The target is an ORF6N domain-containing protein from Enterobacterales.

Target sequence: MPVLEWLGVRVVTTETLARGYGTETIRIRQNHHENKVRFVEGKHFFKVIGDELKNLRVALNYSQNPVSPKARSLILWTERGAARHAKMLETDQ

Starting minibinder sequence: NFISEDEFKRRVLESFRRWKSGESPAEEELRRVARLMRENGMTLEDLSNIADEVEEDGFGRFVRIFLAYLEREARRNGLPLNSQ

All structures and binding changes here are computed rather than measured, and each outcome reflects how a structure prediction model scores the variant's interface.

## Candidate 1

Changing the binder's A to L at position 51 is expected to help. In helix 3, A51 only grazes target R29 and H33, whereas L51 packs against both and against Q30. The larger hydrophobic side chain probably fills space along this target helix, where even polar residues offer nonpolar surface. L51 enters the baseline.

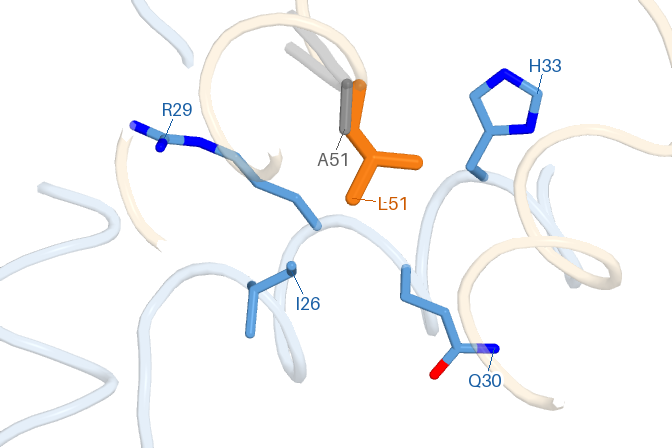
A to L at position 51 beside target I26, R29, Q30 and H33, with the old side chain gray, the new one orange and the target's residues blue. Throughout, dashed lines are the polar contacts of just the one model drawn; the description keeps to bonds found in a majority of the models.

## Candidate 2

D to L at position 52 and F to H at position 59 together reduce predicted binding sharply. The model finds no reliable pose, so only the old contacts are known. D52 in helix 3 forms a salt bridge with target R29, which leucine cannot do, while F59 in helix 4 just brushes target H33. The lost charge is a plausible cause, but neither change is isolated.

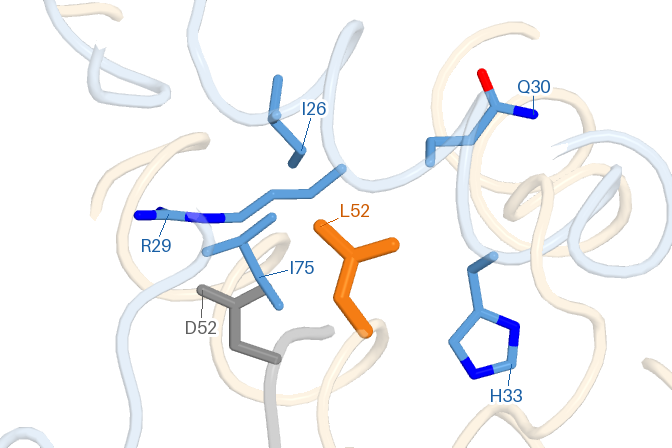
D to L at position 52, overlaid on the earlier pose, with target R29, H33 and I75.

## Candidate 3

This candidate has N to D at position 49, F to L at 59, G to R at 60 and L to Y at 67. It is far inferior by the score and cannot be placed with confidence. In the baseline, N49 hydrogen bonds to target R29, the backbone of G60 bonds to target Q30 and H33, and L67 rests on target I26 and R27. Arginine and tyrosine may crowd helix 4 against the target, though any of the four changes could contribute.

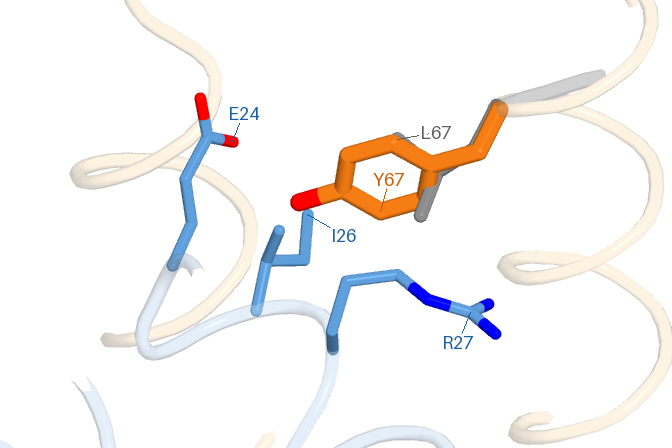
L to Y at position 67, overlaid on the earlier pose, with target E24, I26 and R27.

## Candidate 4

The changes are E to N at position 45, V to H at 54, E to S at 56 and R to N at 61. The set is computed to be very unfavorable, and its pose is uncertain. E45 hydrogen bonds to target T25 despite the nearby like charge of target E15. In the binder's loop, V54 and E56 meet target H33, while R61 packs on target E34. Any relief from removing the charge at 45 appears to be outweighed.

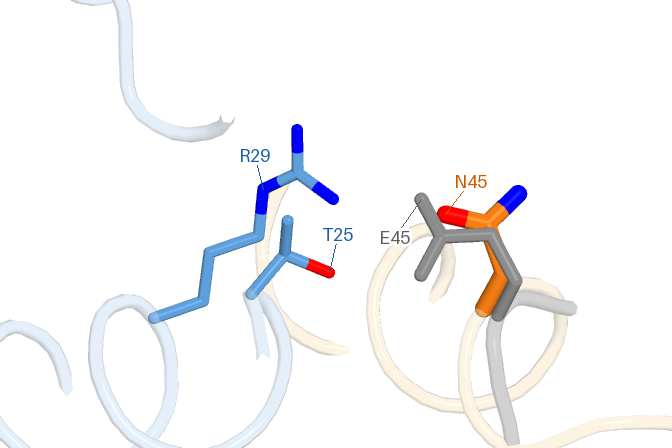
E to N at position 45, overlaid on the earlier pose, with target T25 and R29.

## Candidate 5

Combining S to M at position 48, E to F at 55, R to K at 64 and L to I at 67 is expected to hurt badly. No dependable pose emerges. Methionine lacks the hydroxyl with which S48 can bond to target T25, R29 and the I26 backbone, and phenylalanine cannot replace the salt bridge from E55 to target K47. The milder substitutions affect R64, which pairs with target E34, and L67, which covers target I26. The blame cannot be divided.

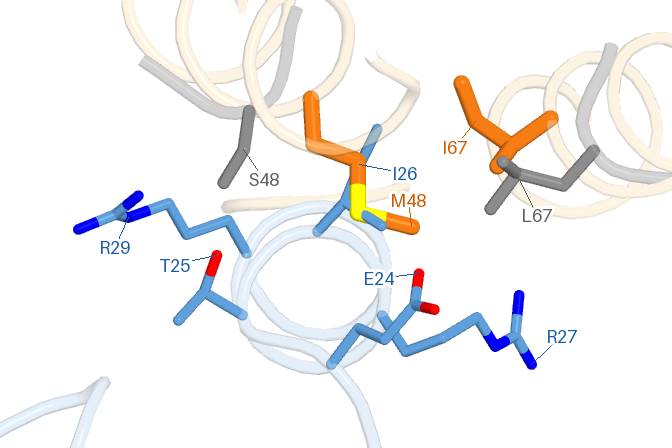
S to M at position 48 and L to I at 67, overlaid on the earlier pose, with target T25, I26, R27 and R29.

## Candidate 6

With E to D at position 5 and V to I at position 54, predicted binding is improved. In helix 1, the baseline's E5 makes only slight contact with target K70, but D5 packs against it and forms a salt bridge. I54 keeps the backbone hydrogen bond that V54 makes to target H33. The shorter acid may sit better against the lysine, although isoleucine could share the credit. Both changes join L51 in the baseline.

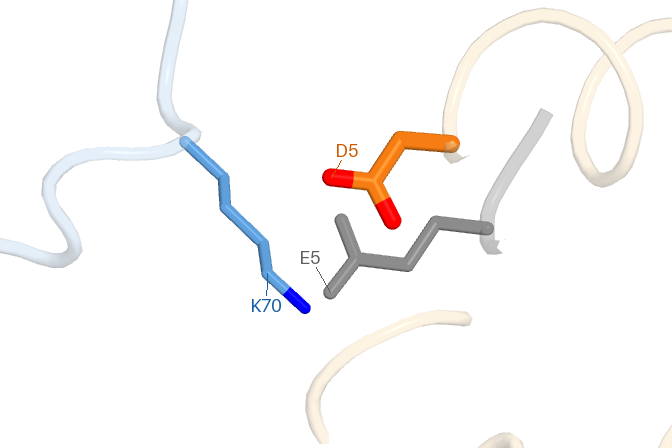
E to D at position 5, with target K70.

## Candidate 7

E to T at position 55 is computed to be highly unfavorable, leaving no trustworthy pose. From the loop, E55 makes a backbone hydrogen bond to target K36 and a salt bridge to target K47. Threonine is short and neutral, and its branching may also disturb the loop's shape. Because this change comes alone, it suggests that the long acid is important here.

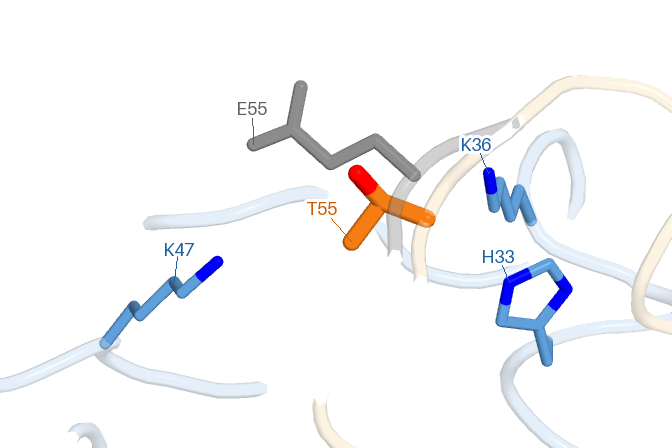
E to T at position 55, overlaid on the earlier pose, with target H33, K36 and K47.

## Candidate 8

Here L becomes Q at position 51, D becomes E at 52, D becomes Y at 57 and L becomes A at 67. Predicted binding is greatly reduced, and the placement is unreliable. Glutamine makes the packing residue at 51 polar, tyrosine removes the charge that pairs with target K36, and alanine offers little cover for target I26 and R27. E52 keeps its charge but may meet target R29 differently. Several losses could be adding up.

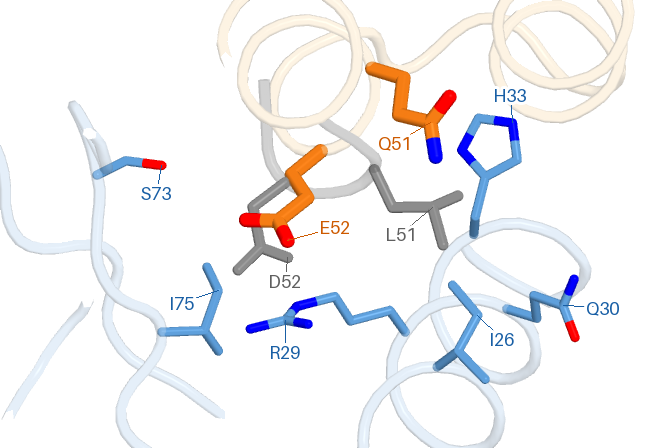
D to E at position 52 and L to Q at 51, with target R29, Q30, H33 and S73.

## Candidate 9

W to Y at position 19, paired with V to T at position 63, is much inferior by the score. The model settles on no convincing pose. W19 in helix 1 has no stable target contact, so any effect there is probably on the binder's own fold. V63 in helix 4 packs on target I26 and Q30, and threonine keeps its shape while adding polarity. This pair cannot show which change matters.

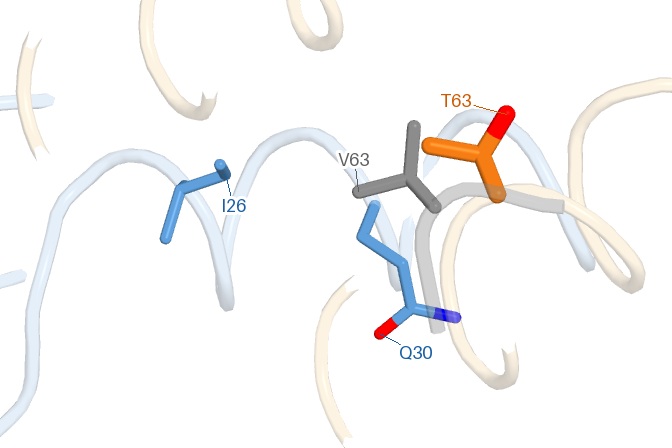
V to T at position 63, overlaid on the earlier pose, with target I26 and Q30.

## Candidate 10

On its own, N to L at position 49 is expected to hurt severely, and the pose becomes uncertain. In the current baseline, N49 in helix 3 hydrogen bonds to S68 in a target loop. Leucine is similar in size but has no polar group for that bond, which may matter in this particular background.

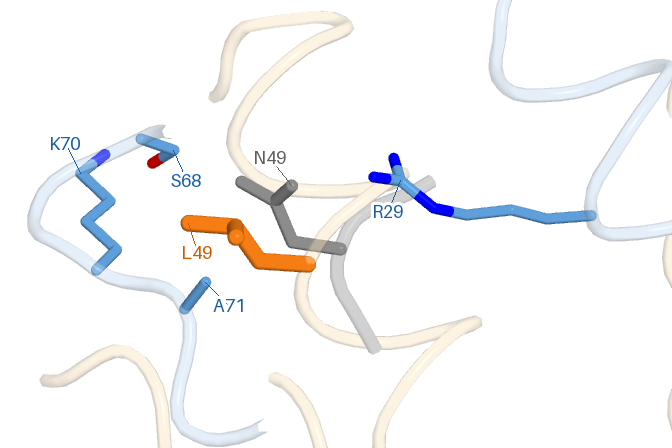
N to L at position 49, overlaid on the earlier pose, with target R29, S68, K70 and A71.

## Candidate 11

This candidate carries D to H at position 46, E to D at 53, F to L at 59 and R to Q at 61. Predicted binding is strongly reduced. H46 loses the salt bridge from D46 to target K70, while D53 gains a hydrogen bond to target S73. Positions 59 and 61 remain marginal contacts. Elsewhere, L51 trades packing on target Q30 for a backbone bond to target H33, L44 leaves target I26, and E45 moves away from target E15. The lost bridge and packing seem to outweigh the gains.

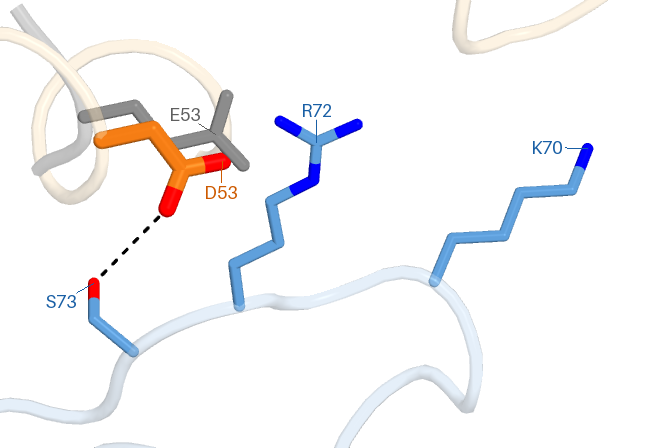
E to D at position 53, with target K70, R72 and S73.

## Candidate 12

D to F at position 5 with R to V at position 61 is computed to be unfavorable. F5 still packs on target K70 but cannot form a salt bridge, and V61 packs on target E34, which R61 only skims. E53 gains a bond to the backbone of target R72, while L44 loses target I26. The cost could lie in either lost contact or in removing the arginine.

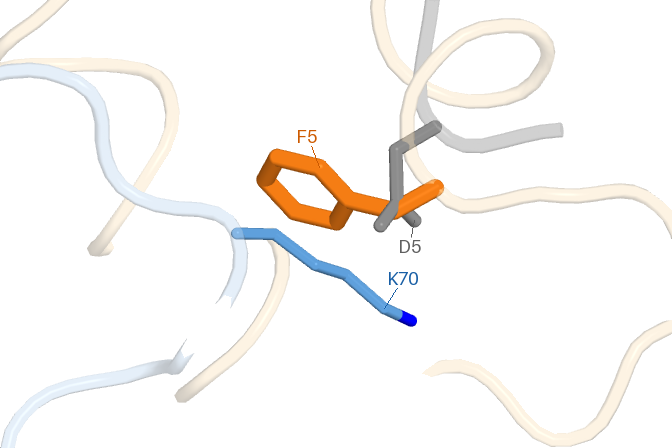
D to F at position 5, with target K70.

## Candidate 13

Changing N to R at position 49 and F to N at position 59 is expected to hurt greatly. No credible pose results. Arginine replaces the residue bonded to target S68 and may bring positive charge near target R29 and K70. F59 hardly contacts the target, so asparagine there might instead weaken the binder's own packing.

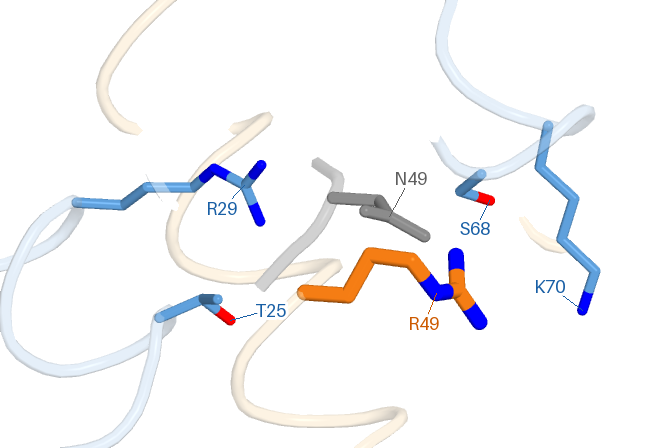
N to R at position 49, overlaid on the earlier pose, with target R29, S68 and K70.

## Candidate 14

The candidate with D to M at position 5 and E to L at position 71 is inferior by the score. M5 retains packing on target K70 without the salt bridge. L71 in helix 4 gives up the bridge from E71 to target R27 and finds no lasting contact. Again E53 bonds to the target R72 backbone and L44 leaves target I26. Losing two charge pairs at once is a plausible explanation.

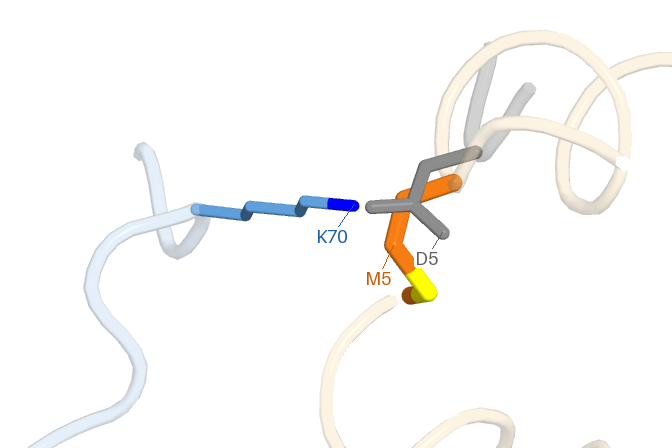
D to M at position 5, with target K70.

## Candidate 15

For E to Q at position 56 and L to Y at position 67, predicted binding is reduced by a wide margin, with no reliable pose. E56 only grazes target H33 and K36, whereas L67 packs on target I26 and R27. Both candidates containing Y67 fare poorly, hinting that the ring is too bulky, but it is never tried alone.

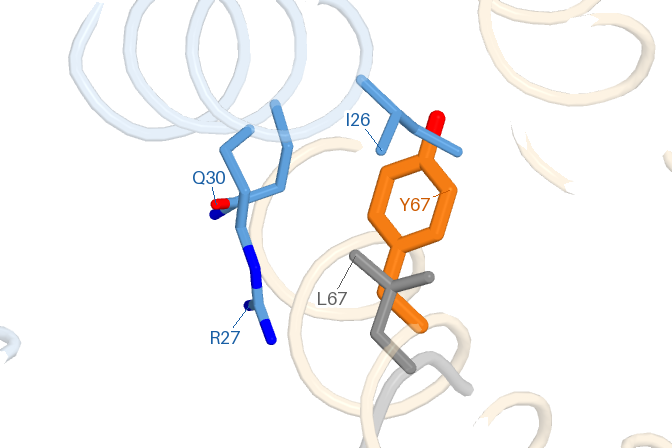
L to Y at position 67, overlaid on the earlier pose, with target I26, R27 and Q30.

## Candidate 16

The changes are D to F at position 5, N to L at 49, V to T at 63 and L to V at 67. Together they are superior by the score. T63 replaces packing on target I26 and Q30 with side-chain and backbone hydrogen bonds to Q30. F5 packs on target K70 without a salt bridge. L49 loses its bond to target S68 and merely brushes that loop and target R29, while V67 lightly touches target I26 and Q30.

The contacts also shift elsewhere. D46 gains packing on target K70, D52 packs on target I75, and E53 bonds to the target R72 backbone. L44 and L47 leave target I26, and S48 loses its bond to target T25.

F5, L49 and T63 each appear in an earlier losing candidate, L49 by itself, so the gain seems to depend on the combination, perhaps through a slightly different seating of the binder. No single change can be credited, and all four enter the baseline.

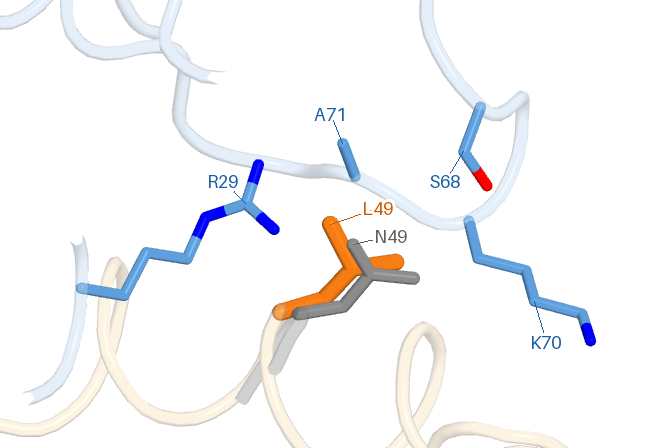
N to L at position 49, with target R29, S68, K70 and A71.

## Candidate 17

E to R at position 56, D to G at 57, F to V at 59 and R to N at 61 are computed to be very unfavorable together. The pose is no longer dependable. G57 removes the salt bridge to target K36 and may loosen the loop, while R56 adds positive charge near that lysine. F59 and R61 make only faint contacts, which say little about their part in the result. The baseline stands.

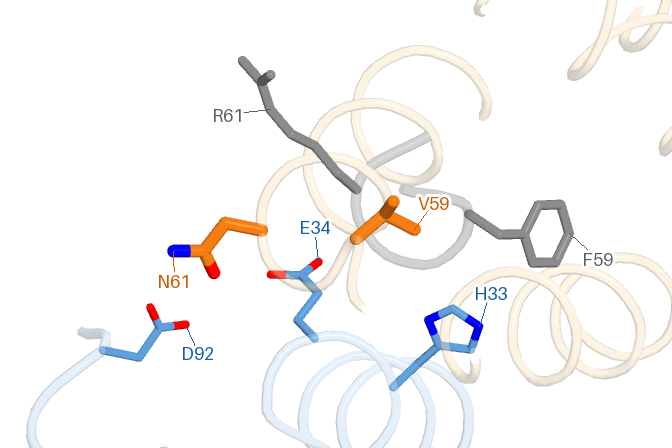
R to N at position 61 and F to V at 59, overlaid on the earlier pose, with target H33, E34 and D92.

## What the predictions favor

The best design is candidate 16, which differs from the start by F5, L49, L51, I54, T63 and V67. Its predicted binding is greatly improved, and its interface is modelled with confidence.

Final sequence: NFISFDEFKRRVLESFRRWKSGESPAEEELRRVARLMRENGMTLEDLSLILDEIEEDGFGRFTRIFVAYLEREARRNGLPLNSQ

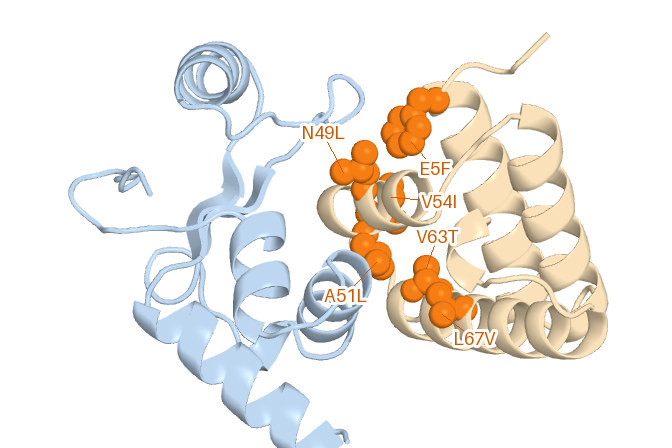
The final complex, with the target pale blue, the binder pale orange and the side chains that differ from the start as orange spheres.

The predictions favor an acidic binder surface around a compact hydrophobic contact. L51, the only gain isolated by a single change, packs on target R29, Q30 and H33. Around it, E45 and D52 pair with target R29, D46 with target K70, D6 with target R72, E55 with target K47 and D57 with target K36. Of these acids, E55 has the most direct support. R64 supplies the opposite charge for target E34.

Small residues suit the close approaches. S48 packs on target I26 and bonds to target R29, T63 bonds to target Q30, and the backbones of G60 and I54 bond to target H33. Position 67 accepts leucine or, in the final combination, valine.

The predictions argue against neutralizing the acids at 46, 52, 55 and 57 or adding bulk at 48, 60 and 67, although most of that evidence comes from grouped changes. Every candidate that replaces F59 or R61 also loses, despite their limited target contact. Positions 5, 49 and 63 appear to depend on context, so F5, L49 and T63 are favored as a set with V67, rather than as separate improvements.